# Nanobody substitutions at the surface of a DUF4224 protein

The target is the DUF4224 domain-containing protein from Chitiniphilus shinanonensis.

Target sequence: MIRLDRERLREITGLQQRGAQVRWFKRHFGVELPCDQAGPILTEQAFEALVNKRCGIFAGAEGVQSARPRVHPRSR

Starting nanobody, numbered sequentially along the chain: QVQLVESGGGLVQPGGRLRLSCAASGFTHPIFAVQWYRQSPGTERELVAAIRLFSGRTDYGDSVKGRFTISRDNAKTTVYLEMNSLKPEDTATYYCSAFTPPEEYWGRGTQVTVSS

Folding the sequences together gives this model.
Amino acid sequence: MIRLDRERLREITGLQQRGAQVRWFKRHFGVELPCDQAGPILTEQAFEALVNKRCGIFAGAEGVQSARPRVHPRSR
Amino acid sequence: QVQLVESGGGLVQPGGRLRLSCAASGFTHPIFAVQWYRQSPGTERELVAAIRLFSGRTDYGDSVKGRFTISRDNAKTTVYLEMNSLKPEDTATYYCSAFTPPEEYWGRGTQVTVSS
Repeated sequence: MIRLDRERLREITGLQQRGAQVRWFKRHFGVELPCDQAGPILTEQAFEALVNKRCGIFAGAEGVQSARPRVHPRSR
Repeated sequence: QVQLVESGGGLVQPGGRLRLSCAASGFTHPIFAVQWYRQSPGTERELVAAIRLFSGRTDYGDSVKGRFTISRDNAKTTVYLEMNSLKPEDTATYYCSAFTPPEEYWGRGTQVTVSS
């Protein structure tokens, strides 16, 4: 498993500081990530799992769809 | 400002082909995933295909595997759904969605009708 490096974390979050990045993941994905000198500790696979869950993309073996995909990009 | 615009829908005969496009504009953060969904009247929305823009990894619903291909252009601003060997069962409104935290964005849909 390949851990996300500093450049990837900056691309994903738009933030430079590791504390801000940890708070970003909590805000947008509801997860409390451990952190070291390089920032939040998260693999690419785990990040894709967070995205899949948030978007309902074939999340896990159950095949469960997101309950509420939105269809109105204009208002939100 | 943020927009997703689907195009390429239409009426085709069984066995035919269509290429849907989902053009993204106005996004301020990278798009992490793009998905195609479809829905027929009286049915629940079905996930058709997905692409993760960081890895390029794709997934397909069982009913379309081997017939549909999701892809992206080099600029990653347009995502395509190439539909081959179309069947009447593929008739639906097709929607693209894009996930860029904190939000998911959706297009208004494009109609695909497969009929003799």

Every structure and outcome here is a computed prediction, and none comes from measurement.

## CDR3 and the aromatic contacts of CDR1 and CDR2

Q: With the starting nanobody as the baseline, what does p.Glu104Lys do?

A: The variant is expected to bind about as well, so the baseline stays. In CDR3, Glu104 only grazes target Arg54, Cys55 and Arg70. Lys104 hydrogen-bonds to the backbone of target Cys55, as does binder Gln35 in the shifted pose. New hydrogen bonds do not guarantee a net gain.

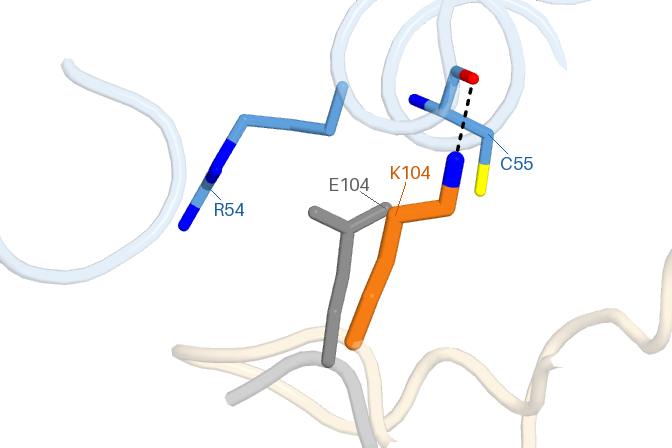
The p.Glu104Lys substitution beside target Arg54 and Cys55, with the old side chain gray, the new one orange and target residues blue. Here and below, any dashes link polar atoms that lie close in one sampled model; some don't hold up in repeat predictions, and the text doesn't count them.

Q: What follows from combining p.Phe54Leu, p.Arg57Lys and p.Pro102Ala?

A: A weaker binder is expected, and the baseline stands. In CDR2, Phe54 rests against target Ile12 and Arg57 forms a salt bridge with target Glu48. In CDR3, Pro102 touches target His28 and makes a backbone hydrogen bond to target Arg54. The variant cannot be placed reliably, and no single substitution can be blamed.

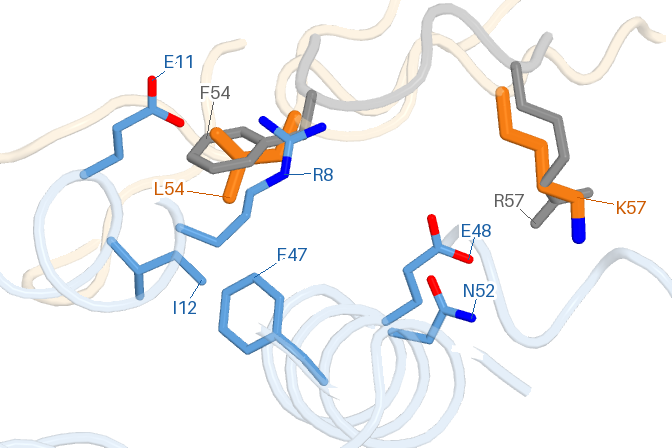
Substitutions p.Phe54Leu and p.Arg57Lys, with target Ile12, Phe47 and Glu48.

Q: How does p.Phe54Lys fare alone?

A: It is expected to be a weaker binder and is dropped. No dependable pose shows where the lysine goes. Because Phe54 lies against target Ile12, a reasonable inference is that a charged, flexible side chain suits this nonpolar contact poorly.

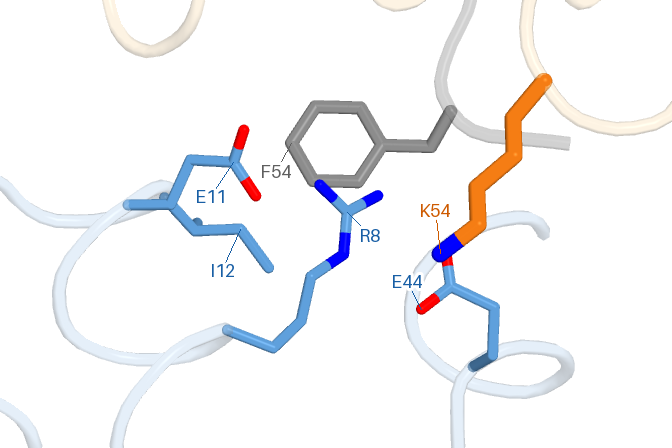
The p.Phe54Lys substitution near target Arg8, Glu11, Ile12 and Glu44.

Q: What about p.Phe32Tyr, p.Arg57Lys and p.Glu104Val together?

A: This variant is also expected to be a weaker binder, leaving the baseline in place. Phe32 of CDR1 sits among target Ile12, Trp24, Phe47 and Val51, where a tyrosine hydroxyl might be costly to bury. Lysine might also reproduce the salt bridge from binder Arg57 poorly, while Glu104 has little contact to lose. The new pose is too uncertain to check these ideas.

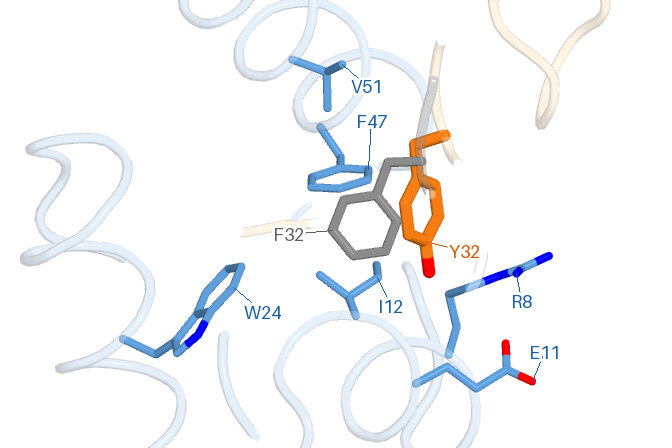
The p.Phe32Tyr substitution among target Ile12, Trp24, Phe47 and Val51.

Q: How does a variant with p.Phe32Leu, p.Phe54Leu and p.Glu104Lys compare?

A: Its predicted binding is about unchanged, and it is not adopted. Of the partners of Phe32, the smaller Leu32 keeps only target Phe47. Leu54 retains target Ile12 and adds target Arg8, Glu11 and Phe47, while Lys104 again bonds to the backbone of target Cys55. Gains and losses may cancel.

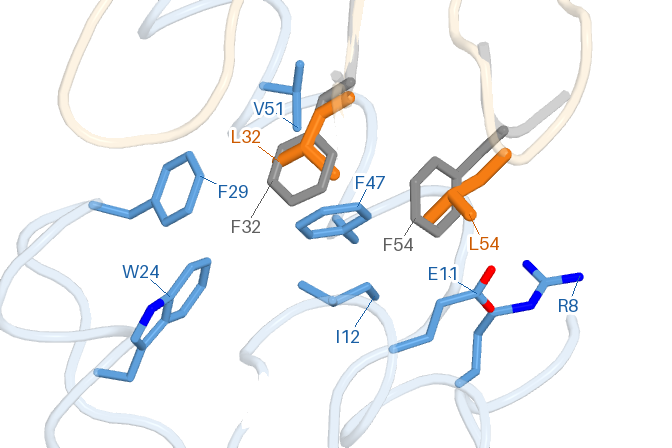
Substitutions p.Phe32Leu and p.Phe54Leu, with target Arg8, Glu11, Ile12 and Phe47.

Q: What is the effect of p.Ser55Pro, p.Pro102Ile and p.Tyr105Trp?

A: The expectation is a weaker binder, so none is kept. Proline lacks the hydroxyl of CDR2 Ser55, a residue that hydrogen-bonds to target Glu48. Isoleucine removes the rigid Pro102 ring beside target His28, and Tyr105 has no consistent target contact. Altered loop shapes are a possible cause, but there is no trustworthy pose to inspect.

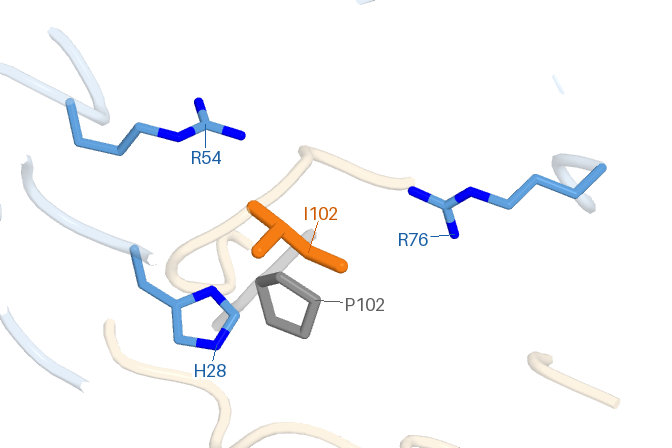
The p.Pro102Ile substitution with target His28, Arg54 and Arg76.

## Around target Val51 and Ile12

Q: What happens with p.Phe32Leu, p.Arg52Phe and p.Glu104Lys?

A: The variant is expected to be a stronger binder and becomes the baseline. In CDR2, Arg52 touches target Glu48 and hydrogen-bonds to target Asn52. Phe52 gives up that bond and lies against target Glu48 and Val51. As the pose moves, Leu32 meets target Ile12 and Phe47, Lys104 touches and bonds to target Cys55, and binder Phe54 gains a backbone hydrogen bond to target Arg8.

The other two substitutions appeared in a neutral variant, which suggests that the ring's nonpolar contact with target Val51 helps. That variant also changed binder position 54, however, so the comparison is imperfect.

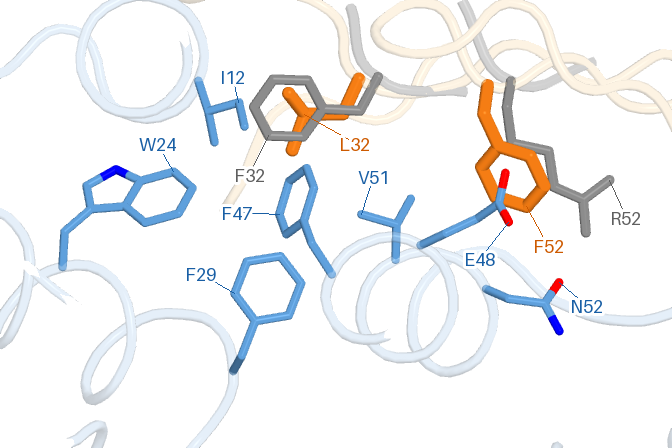
Substitutions p.Phe32Leu and p.Arg52Phe, with target Ile12, Phe47, Glu48, Val51 and Asn52.

Q: On this baseline, what do p.Ala33Leu and p.Leu53Met do?

A: Together they are expected to give a stronger binder, and both carry forward. Ala33 of CDR1 scarcely reaches target Val51, whereas Leu33 settles against target Val51 and Cys55, plausibly filling a nonpolar gap. The pose adjusts, and binder Phe54 now packs against target Arg8. Neither residue at CDR2 position 53 contacts the target steadily, though an indirect contribution is possible.

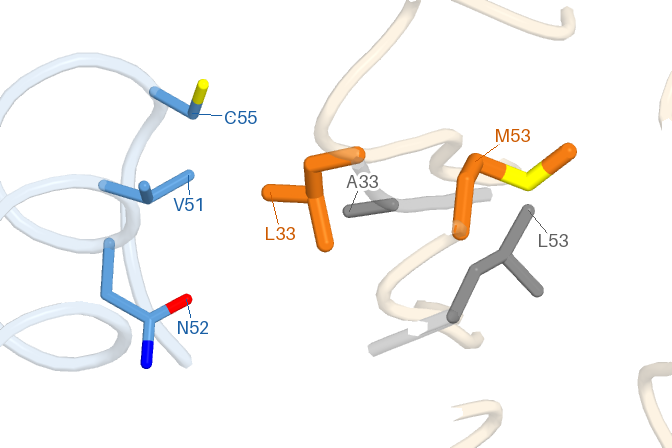
Substitutions p.Ala33Leu and p.Leu53Met, with target Val51, Asn52 and Cys55.

Q: What comes of p.Phe54Leu, p.Thr100Gln and p.Glu103Asp?

A: A stronger binder is expected, and all three enter the baseline. Leu54 touches target Arg8, Glu11 and Ile12, just as Phe54 does. CDR3 positions 100 and 103 have no lasting target contact before or after. The contacts do not explain this gain.

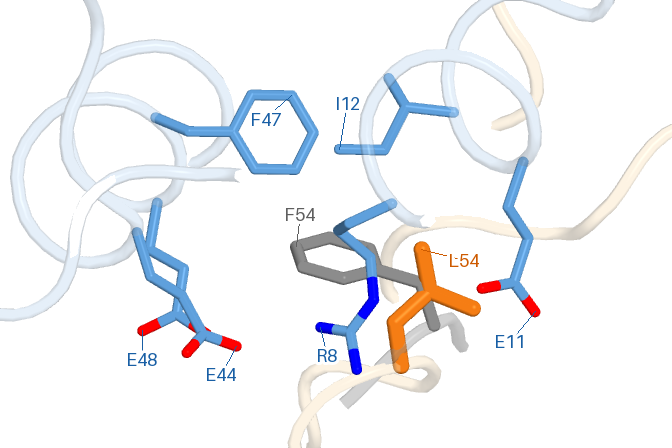
The p.Phe54Leu substitution beside target Arg8, Glu11 and Ile12.

Q: How does the design respond to p.Phe52His, p.Leu54Met and p.Ser55Asp?

A: It is expected to be a far weaker binder, and the set is discarded. Histidine puts a more polar ring where Phe52 covers target Glu48, Val51 and Asn52. Methionine adds flexibility where Leu54 meets target Ile12. Aspartate brings a negative charge where Ser55 bonds to target Glu48, so repulsion is plausible. Without a reliable pose, these remain inferences.

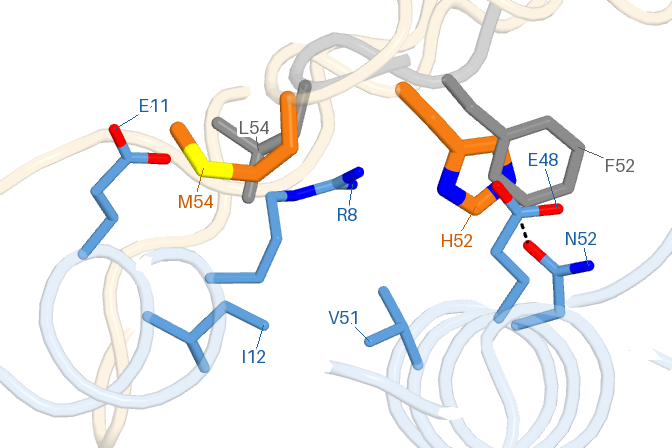
Substitutions p.Leu54Met and p.Phe52His, with target Ile12, Glu48, Val51 and Asn52.

Q: Where do p.Leu32Pro, p.Phe52Arg and p.Leu54Phe lead?

A: A much weaker binder is expected, so the baseline holds. Pro32 keeps the contact with target Phe47. Arg52 regains its bond to target Asn52 but loses target Val51, and Phe54 exchanges target Glu11 for Phe47. In the shifted pose, binder Pro101 leaves target His28 for Phe29. Lost nonpolar packing at position 52, or proline straining CDR1, could contribute.

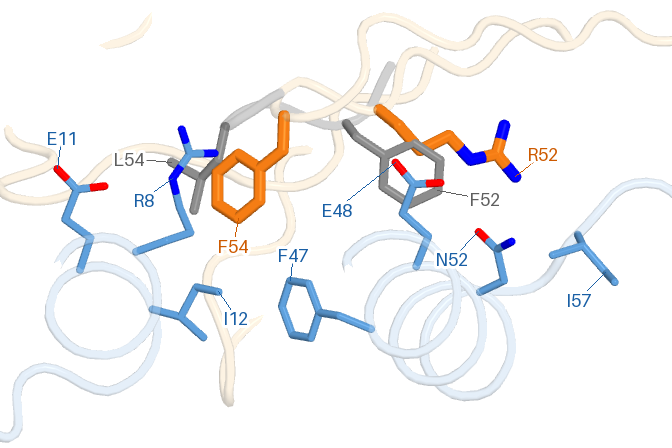
Substitutions p.Leu54Phe and p.Phe52Arg, with target Arg8, Ile12, Phe47, Glu48 and Asn52.

## The CDR3 tip and the start of CDR2

Q: What results from p.Ala50Leu, p.Pro101Gly and p.Pro102Val?

A: The variant is expected to be a far weaker binder and is set aside. In the baseline, Ala50 touches target Phe58, Pro101 lies against target Trp24 and His28, and Pro102 engages target His28 and Arg54. Prolines stiffen a loop and sit well against aromatic rings, so replacing both may cost shape and packing. Leucine may also crowd position 50. No credible pose emerges to distinguish these possibilities.

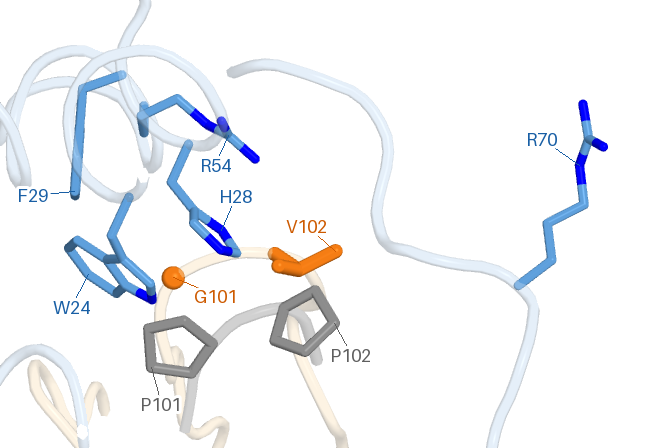
Substitutions p.Pro102Val and p.Pro101Gly, with target Trp24, His28, Phe29 and Arg54.

## Around target Arg8, Thr13 and Phe58

Q: What do p.Leu32Glu and p.Leu54Trp do as a pair?

A: They are expected to make a stronger binder, which becomes the baseline. Like Leu32, Glu32 touches target Phe47, but it adds a salt bridge to target Arg8, at the possible cost of lying near negatively charged target Glu44. Trp54 lies against target Arg8 and Glu44, giving up the leucine's contacts with target Glu11 and Ile12. Binder Pro101 trades target His28 for Phe29. Meeting target Arg8 with both an opposite charge and a broad ring may explain the gain, though neither substitution is tested alone.

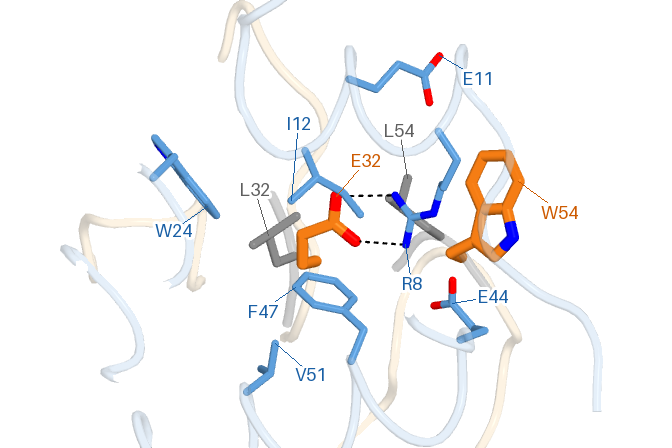
Substitutions p.Leu32Glu and p.Leu54Trp, with target Arg8, Glu44 and Phe47.

Q: What does p.His29Arg do by itself?

A: This variant is expected to be a stronger binder, and the substitution is kept. His29 of CDR1 has no stable target contact. Arg29 hydrogen-bonds to the backbone of target Ile12 and rests against target Thr13. The credit belongs to this one substitution, probably because the longer side chain reaches a surface that histidine leaves unused.

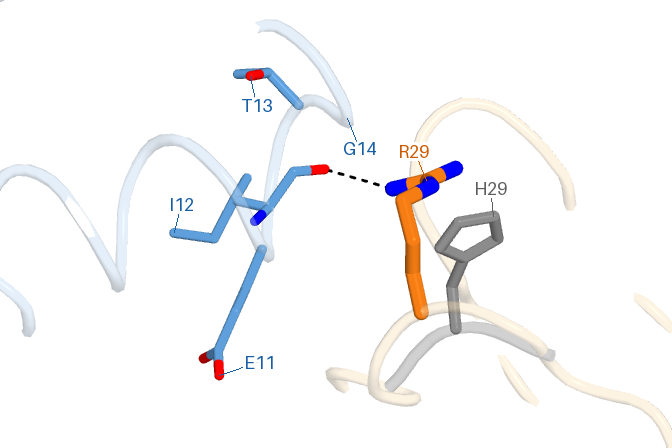
The p.His29Arg substitution beside target Glu11, Ile12, Thr13 and Gly14.

Q: How does p.Asp59Thr compare with the baseline?

A: It is expected to be an about equally strong binder, so Asp59 stays. Either CDR2 residue touches target Phe58. The pose shifts, adding a bond from binder Arg29 to the backbone of target Glu11 and a contact between binder Gln35 and target Ile57. Meanwhile binder Arg45 and Phe52 lose their packing against target Pro69 and Asn52, respectively, and Lys104 loses its bond to target Cys55. These exchanges seem to balance.

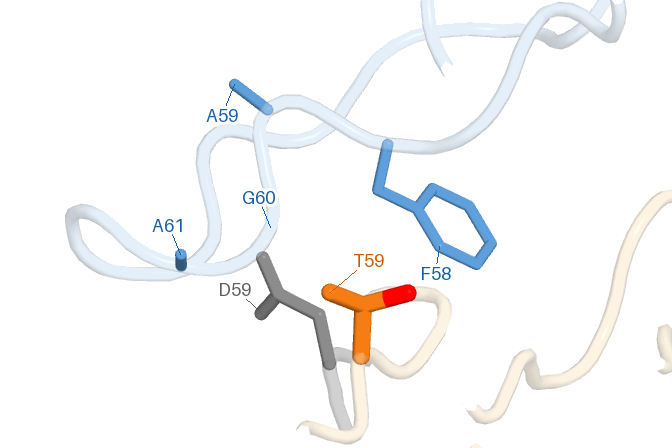
The p.Asp59Thr substitution with target Phe58, Ala59, Gly60 and Ala61.

Q: What is the outcome of p.Arg29Lys with p.Ser55His?

A: A weaker binder is expected, and neither is retained. Lys29 preserves the bond to the backbone of target Ile12 but loses target Thr13. His55 touches target Glu44 in place of the serine's hydrogen bond to target Glu48. Elsewhere, binder Ala50 gains contact with target Phe58 and binder Arg45 loses target Pro69. Either substitution could be responsible.

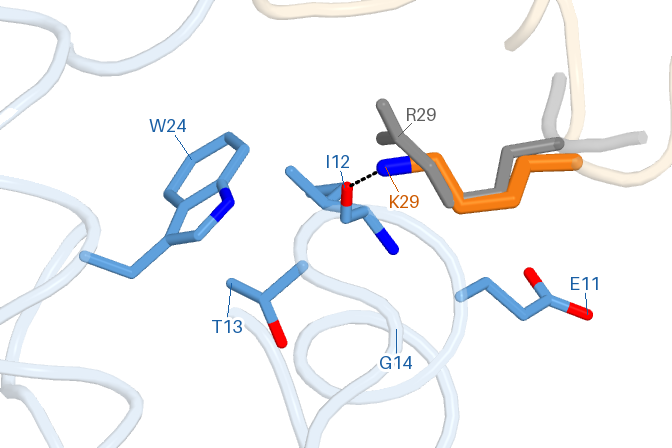
The p.Arg29Lys substitution near target Glu11, Ile12 and Thr13.

## The whole interface

The best design is the baseline established by p.His29Arg. It has a confidently modelled interface and is expected to be a far stronger binder than the start. Relative to that start, it carries p.His29Arg, p.Phe32Glu, p.Ala33Leu, p.Arg52Phe, p.Leu53Met, p.Phe54Trp, p.Thr100Gln, p.Glu103Asp and p.Glu104Lys.

Its sequence: QVQLVESGGGLVQPGGRLRLSCAASGFTRPIELVQWYRQSPGTERELVAAIFMWSGRTDYGDSVKGRFTISRDNAKTTVYLEMNSLKPEDTATYYCSAFQPPDKYWGRGTQVTVSS

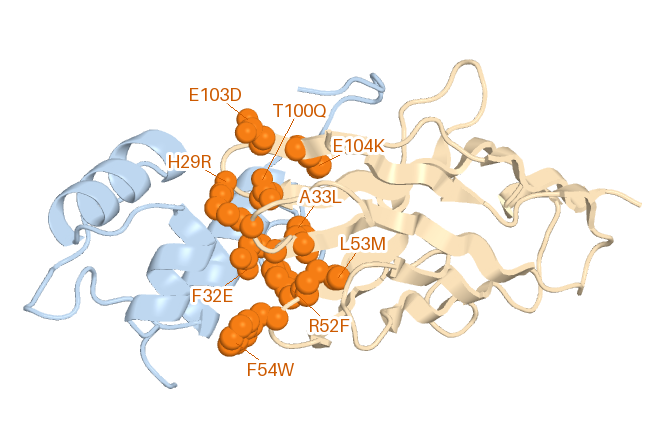
The final complex, with the target pale blue, the binder pale orange and side chains that differ from the start as orange spheres.

The predictions favor a nonpolar center, with binder Leu33, Phe52 and Phe99 around target Val51, and binder Pro101 and Pro102 against the patch formed by target Trp24, His28 and Phe29. The framework extends the interface, with Leu47 on target Ile57 and Phe58, and Trp106 on target Arg70 and Pro73.

Around that center, they favor matched partners: Glu32 and the aromatic Trp54 for target Arg8, Ser55 and Arg57 for target Glu48, and the long hydrogen-bond donor Arg29 for the backbone of target Ile12. Of the retained substitutions, only p.His29Arg shows a predicted benefit in isolation.

They disfavor lysine at binder position 54. With less certainty, because those substitutions come in groups, they also argue against replacing binder Ser55, Arg57 or the CDR3 prolines, against proline or tyrosine at position 32, and against exchanging Phe52 for a polar residue.